Designing a nanobody against a putative pterin-4-alpha-carbinolamine dehydratase from Halomonas

The chemical problem at this site is a mixed surface. Leucine, methionine and isoleucine side chains from a helix and neighbouring strands lie among acidic residues and exposed loops, so a binder has to cover the greasy parts without stranding polar groups away from water. Every structure and binding outcome discussed here is computed, not measured.

Target sequence: MADHETSPSQAAEPMTLEACMKEAEALPEWQIIDRDGIMKLTRRFTFSDFAQALAFTQRVGDLAEQANHHPKITTQWGEARVTWWSHDKGGLCHDDFTLAARTDEVAK

Starting nanobody: QVQLQESGGGLVQAGGSLRLSCAASGYTISNAVMGWYRQAPGKEREFVAAILGERITSYADSVKGRFTISRDNAKNTVYLQMNSLKPEDTAVYYCAANSISSGSAFYWGQGTQVTVSS

Co-folded model of the target and the binder:
């Protein structure tokens, strides 16, 4: 029986864990995590106060709007956590790693 | 300080089985990516298997269907069950972990020799 797993969603399937690990080598401050069977890429950023954490959050928000690809951001006093994944694919894709690298740049 | 200690290697005849263990100390494996790699003499180290959480796994094509990675979080230990072993599986097997604390670093064990005789 031909399996129709070759639908458009299969053509955009998420990366394997092995591929994610290889891409993460270039992103030493980021971690691959499992949240309910979904691979995600996360990093905690630290700041001296809430205003700086919030300003950083706004810069990541601008990046996400320009890319039309959006992370989860949790902001609190002195800290922001940014988590990237591809919602439509249920995991990680190359764009998530590209945007993680861009996130590091806007933190500077 | 993080330490990974592999055990369970040895000499086995082709078609046989071995179970490797990797005990971690100074590092909680439950939320980490844990992996097995191997290196045969004169060859580059190659990926064998990885596990994230309890159900996300990946295997090299050469070992799919024969090897199973698993973990026991209570013992802070990851395993590699190797079945239907072949002479080409002969290598030093290394456990690896991705750091979850002060920056990304992969931690490596010392390795355990697996030798599969024909």
């Amino acid at each position: 029986m031909a399996d129709h797993e070759t639908s458009p969603s299969q053509a955009a399937e998420p990366m394997t864990l092995e591929a994610c690990m290889k891409e993460a080598e270039a992103l030493p401050e980021w971690q691959i995590i499992d949240r309910d069977g979904i691979m995600k890429l996360t990093r905690r950023f630290t700041f001296s106060d809430f205003a700086q954490a919030l300003a950083f959050t706004q810069r990541v928000g601008d990046l996400a709007e320009q890319a039309n690809h959006h992370p989860k951001i949790t902001t609190q006093w002195g800290e922001a956590r940014v988590t990237w994944w591809s919602h439509d694919k249920g995991g990680l894709c190359h764009d998530d790693f590209t945007l993680a690298a861009r996130t590091d740049e806007v933190a500077k | 300080q993080v330490q990974l200690q592999e055990s369970g290697g040895g000499l086995v005849q082709a078609g046989g089985s071995l179970r490797l263990s990797c005990a971690a100390s100074g590092y909680t494996i439950s939320n980490a990516v844990m992996g097995w790699y191997r290196q045969a003499p004169g060859k580059e180290r190659e990926f064998v298997a990885a596990i994230l959480g309890e159900r996300i796994t990946s295997y090299a094509d050469s070992v799919k269907g024969r090897f199973t990675i698993s973990r026991d979080n209570a013992k802070n230990t990851v395993y590699l069950q190797m079945n239907s072993l072949k002479p080409e599986d002969t290598a030093v097997y290394y456990c690896a972990a991705n750091s979850i604390s002060s920056g990304s670093a992969f931690y490596w064990g010392q390795g355990t020799q697996v030798t599969v005789s024909s």

Numbering runs sequentially along each chain, not by an antibody scheme. At the start, the binder's V33, A50, L52, I56 and S58 surround target L17, with L52 and I56 also reaching target D34 and M39. Framework F47 meets target E18, and I100 in CDR3 meets target Q31. Each design is built from and compared with the parent, meaning the best design so far.

The first design combines V33F in CDR1, R55Q in CDR2, and I100F and S101T in CDR3, and it ranks much worse. No reliable binding pose emerges. In the parent, V33 sits against target L17, M21 and I32, where a phenyl ring may not fit, but the four replacements cannot be judged separately.

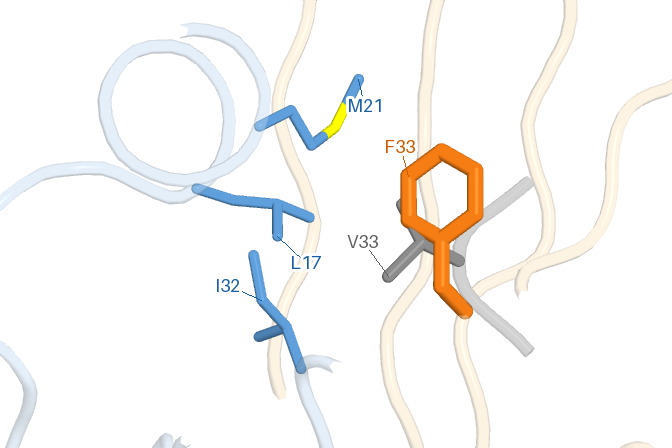
V33F beside target L17, M21 and I32, with the old side chain gray, the new one orange and target residues blue. In every panel, a dashed line is a polar contact in that particular model; a bond that most other predictions lack is treated as absent in the text.

L52W, in CDR2, is predicted to weaken binding sharply. The leucine nestles among target L17, I33, D34 and M39, whereas the tryptophan version cannot be placed with confidence. The likely reason is that a rigid indole needs more room than this spot offers.

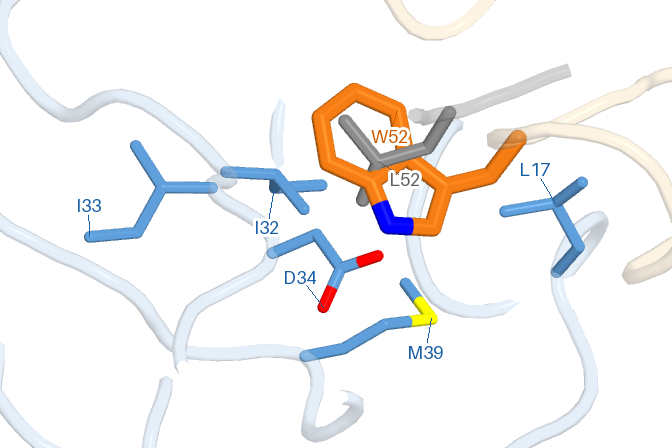
L52W with target L17, I32, I33, D34 and M39.

With N31D, E54G, S99G and A105G, spread over all three CDRs, predicted binding is essentially unchanged. Binder residue 31 grazes target I32 either way, and residue 54 stays clear. G99 gains a backbone hydrogen bond to target Q31 and G105 brushes target P28, with no net benefit, so the parent stays.

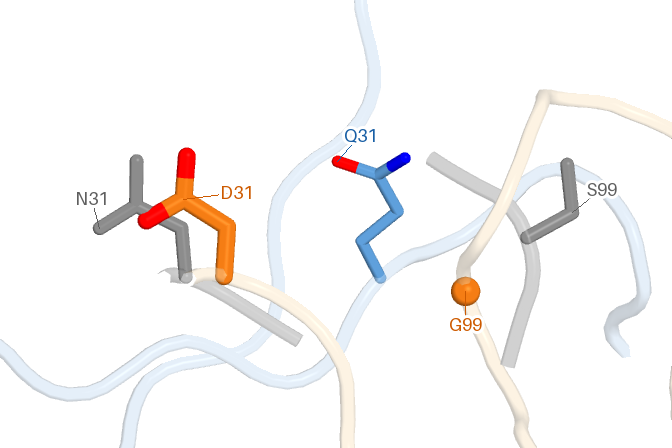
N31D and S99G near target Q31.

For R55Y in CDR2, the predicted effect is negative. Neither side chain holds a steady contact with the target, although the binder's V33 loses touch with target I32. The local contacts do not explain the decline.

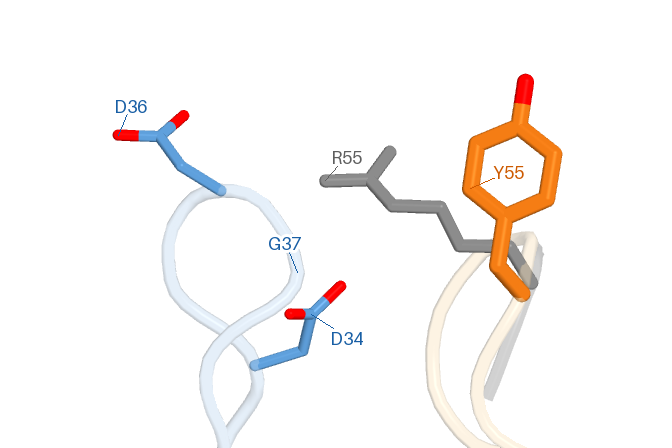
R55Y with target D34, D36 and G37.

R55S together with the CDR3 replacements I100Y, S104D and F106M ranks about level with the parent and is not kept. Y100 adds target W30 to the existing Q31 contact, while D104 and M106 give up faint contacts with target P28 and with M21 and E25, respectively. Residue 55 remains unengaged. Gains and losses may be cancelling.

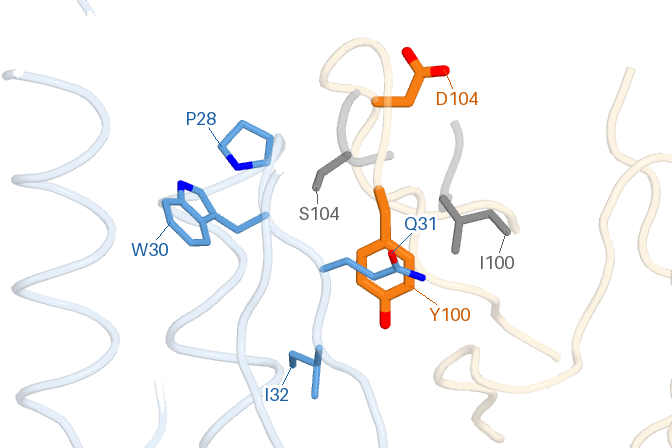
I100Y and S104D near target P28, W30, Q31 and I32, with the old binder overlaid on the new pose.

S104W in CDR3 makes no appreciable difference to predicted binding. The tryptophan only skims target P28, as the serine does, though the binder's L52 picks up target I32. A large hydrophobic side chain probably earns little unless it has a surface to lie against.

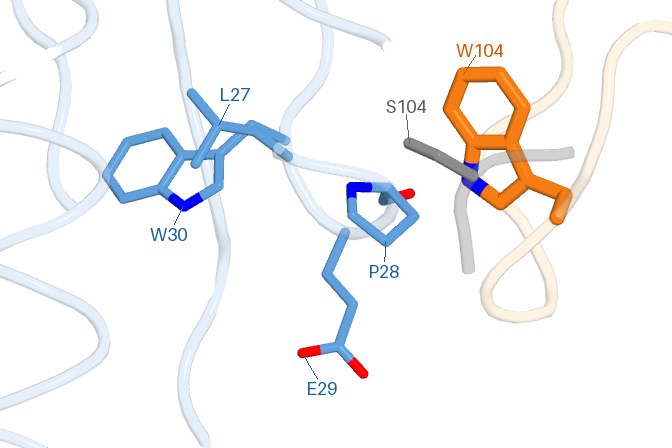
S104W beside target L27, P28, E29 and W30.

The combination of I51V, L52D, S58D and S104R ranks far below the parent, with no trustworthy pose. I51 and S104 have only marginal contacts to lose. The aspartates in CDR2 are the likelier culprits, though neither is isolated: one replaces a leucine near target L17, M39 and acidic D34, and the other a serine beside target L17 and acidic E18. Both charge burial and repulsion are plausible.

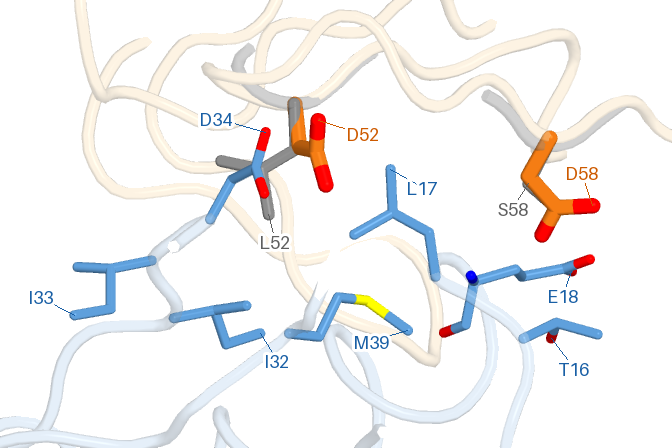
L52D and S58D near target L17, E18, D34 and M39, with the variant overlaid on the earlier design's pose.

N98Q, in CDR3, is predicted to strengthen binding greatly. The asparagine has no stable contact, but the glutamine lies against target Q31 and I32 and hydrogen bonds to the I32 backbone. One extra methylene apparently brings the same amide within reach of the strand's main chain. This design becomes the parent.

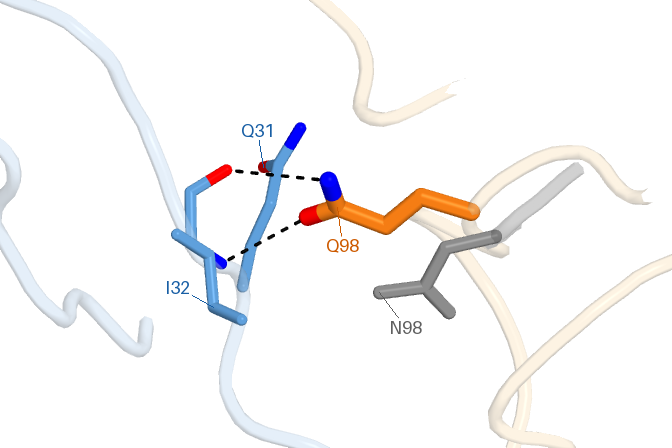
N98Q with target Q31 and I32.

After L52I, predicted binding is about the same. Isoleucine touches the same target residues as leucine, namely L17, I32, I33, D34 and M39, while the binder's I56 loses L17. An aliphatic side chain of equal volume seems acceptable here, and the parent keeps its leucine.

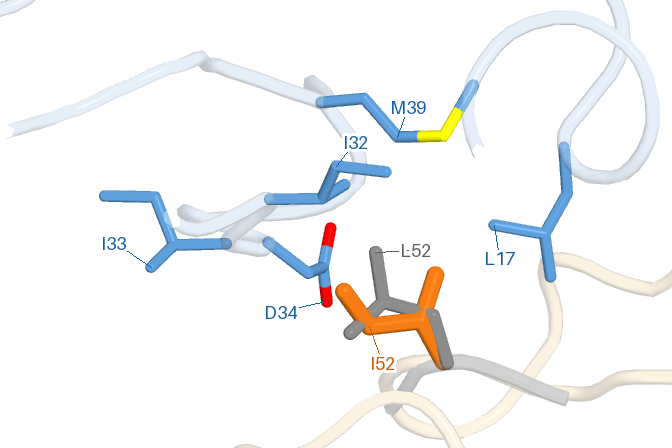
L52I among target L17, I32, I33, D34 and M39.

R55S on its own has a neutral predicted effect and is not carried forward. Neither residue engages the target consistently, which suggests that the arginine's charge contributes little despite the acidic loop nearby.

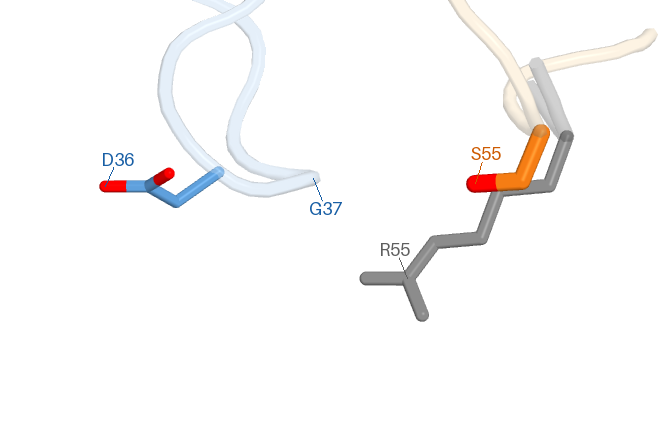
R55S near target D36 and G37.

L52F ranks much worse. The leucine's contacts with target L17 and the I32 to M39 stretch give way to a complex with no dependable pose. Read alongside tryptophan and isoleucine, this suggests that shape matters as well as hydrophobicity, and that aromatic rings fit this position poorly.

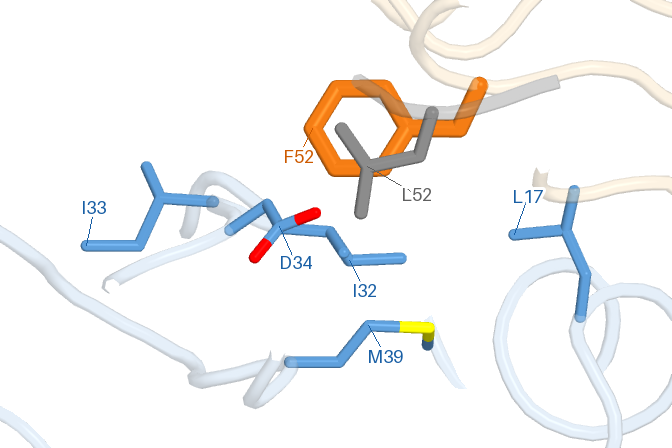
L52F with target L17, I32, I33, D34 and M39.

E54K in CDR2 leaves predicted binding where it is. Glutamate and lysine both make only glancing contact with target D34. Reversing a charge near an aspartate looks attractive on paper, but this position is probably too exposed to water to profit.

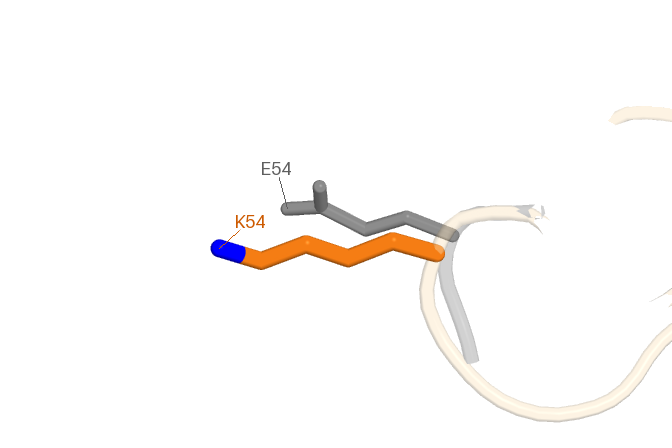
E54K, with no target residue close enough to be drawn.

With A50W, also in CDR2, predicted binding is strongly reduced. Alanine lies against target L17 and M21, whereas tryptophan meets E18 and M21. The binder's V33 loses target L17, Y37 loses M21 and I56 loses G37, and a new contact between S102 and target E29 does not compensate. The indole seems to wedge the binder away from its close fit on the helix.

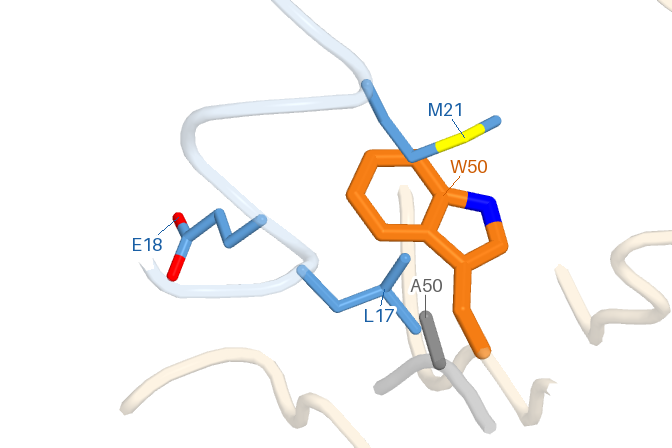
A50W against target L17, E18 and M21.

I100A in CDR3 ranks better. Alanine retains the contact with target Q31, and the adjacent S101 gains a main-chain hydrogen bond with the backbone of target P28. Trimming the branched side chain may let the two loops settle closer, although the earlier design containing Y100 shows that bulk can be accommodated. The new parent carries N98Q and I100A.

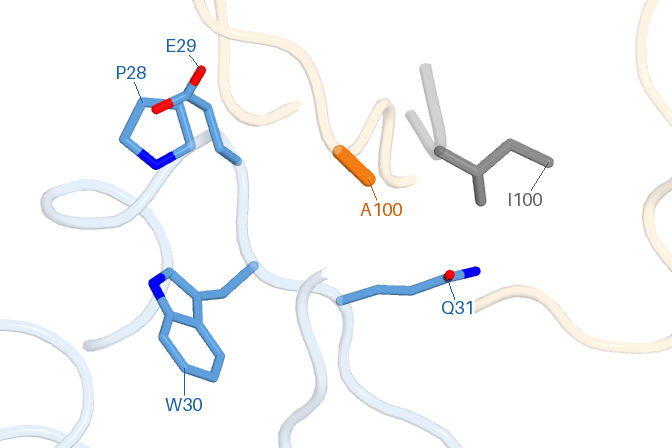
I100A with target P28, E29, W30 and Q31.

For N31G, I56Y, S102D and A105D together, the predicted effect is strongly negative. Y56 hydrogen bonds to the backbone of target G37 and reaches I38, but gives up L17, while G31 only brushes the target. D102 loses the serine's contact with target E29, and D105 trades the alanine's fit against E25 and P28 for slight contact with A24 and E25. Binder Y37 and F47 also lose target M21, and S58 loses L17. Repulsion between carboxylates and a loosened hold on the helix could both contribute.

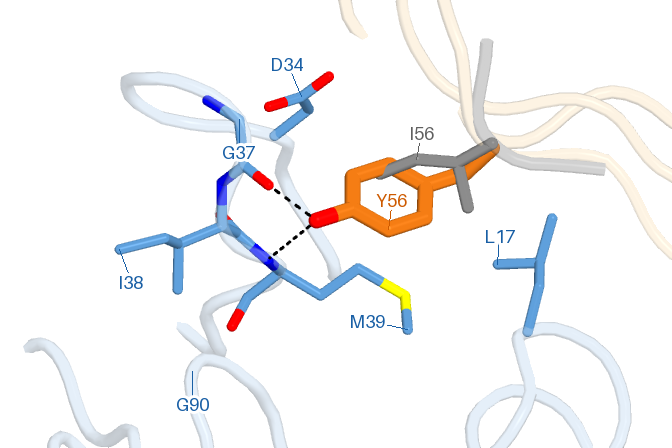
I56Y near target L17, D34, G37, I38 and M39.

S101E, in CDR3, is predicted to weaken binding. The backbone hydrogen bond to target P28 disappears, and the glutamate finds no steady partner. A main-chain bond can depend on the side chain through loop shape, and the nearby target E29 may also discourage an acid.

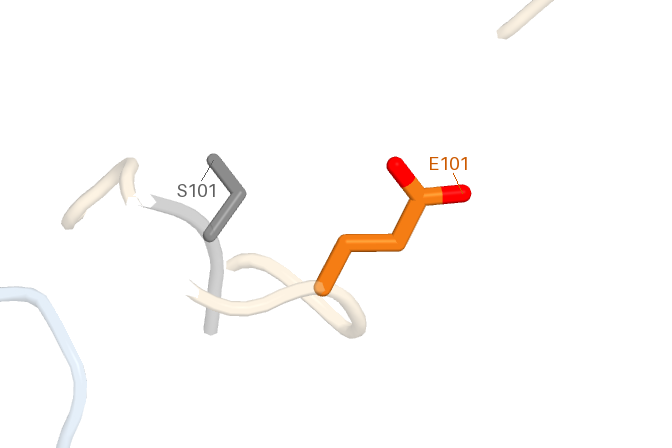
S101E, with the old binder overlaid on the new pose and no target residue close enough to be drawn.

S101L ranks far worse. The P28 bond is again lost with nothing in its place, and the disturbance spreads: Q98 loses both its packing and its hydrogen bond with target I32, and A100 leaves target Q31. In this parent, leucine appears to shift CDR3 away from the strand.

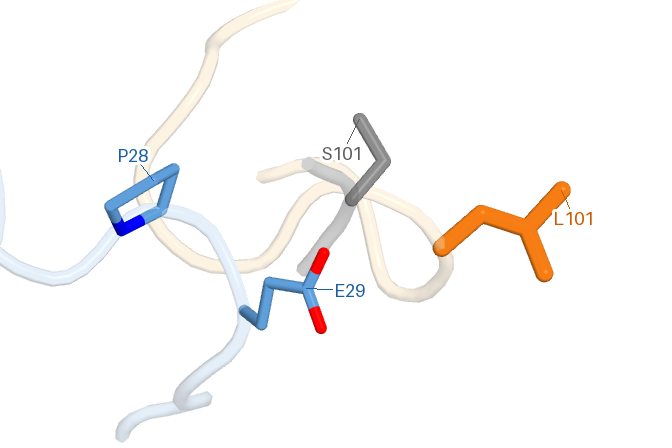
S101L near target P28 and E29.

With V33A, S99L, S101L and S104R together, predicted binding is improved. A33 keeps only target M21, letting go of L17 and I32. L99 grazes target Q31, and L101 and R104 graze P28, without the backbone bond that S101 makes. Elsewhere, Q98 exchanges target Q31 for A24 and A100 gains E29 and W30, while Y37 and F47 lose M21. The same S101L that is costly alone is accommodated here, perhaps because its companions let CDR3 reseat, but no single replacement can be credited.

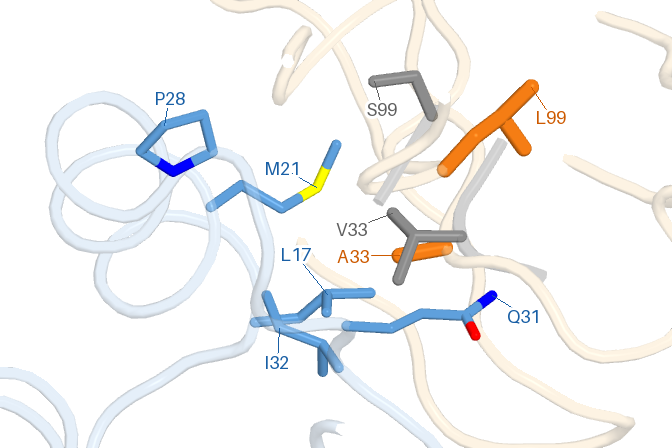
V33A and S99L with target L17, M21, P28, Q31 and I32.

This is the best design overall and ranks far better than the start, with a confidently predicted interface. It carries V33A, N98Q, S99L, I100A, S101L and S104R.

Final nanobody: QVQLQESGGGLVQAGGSLRLSCAASGYTISNAAMGWYRQAPGKEREFVAAILGERITSYADSVKGRFTISRDNAKNTVYLQMNSLKPEDTAVYYCAAQLALSGRAFYWGQGTQVTVSS

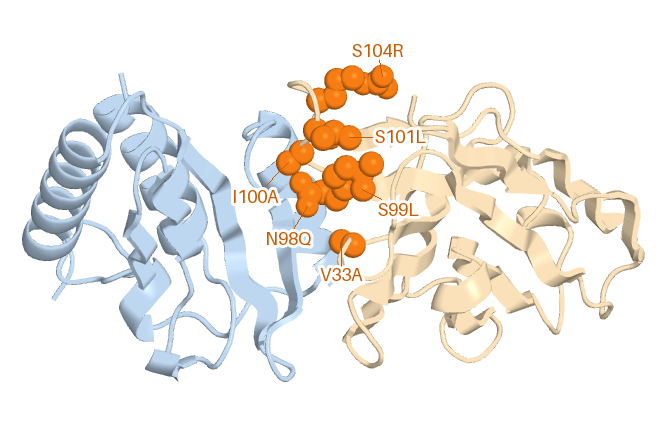
The final complex, with the target pale blue, the binder pale orange and the side chains that differ from the start as orange spheres.

For this target, the predictions favor compact side chains over the hydrophobic patch at target L17, M21, I32 and M39. On the binder, that means alanine at 50, leucine or isoleucine at 52, and valine or, in the final context, alanine at 33. I56 covers the edge toward target G37, F47 meets target E18, and S58 hydrogen bonds to the backbone at target L17 and E18.

In CDR3, the clearest preference is glutamine at 98, long enough to bond to the backbone of target I32 and, in the final design, W30. Alanine is favored at 100, against target E29 to Q31, while A105 and F106 cover target M21, E25 and P28 between them. Position 101 depends on its surroundings and is best judged with the rest of the loop.

The predictions argue against aromatic rings at binder positions 50 and 52, tyrosine at 55 and glutamate at 101. Less certainly, since the evidence comes from combinations, they discourage aspartates facing the target's acidic residues. Extra bulk at 104 or a charge reversal at 54 offers no predicted gain alone.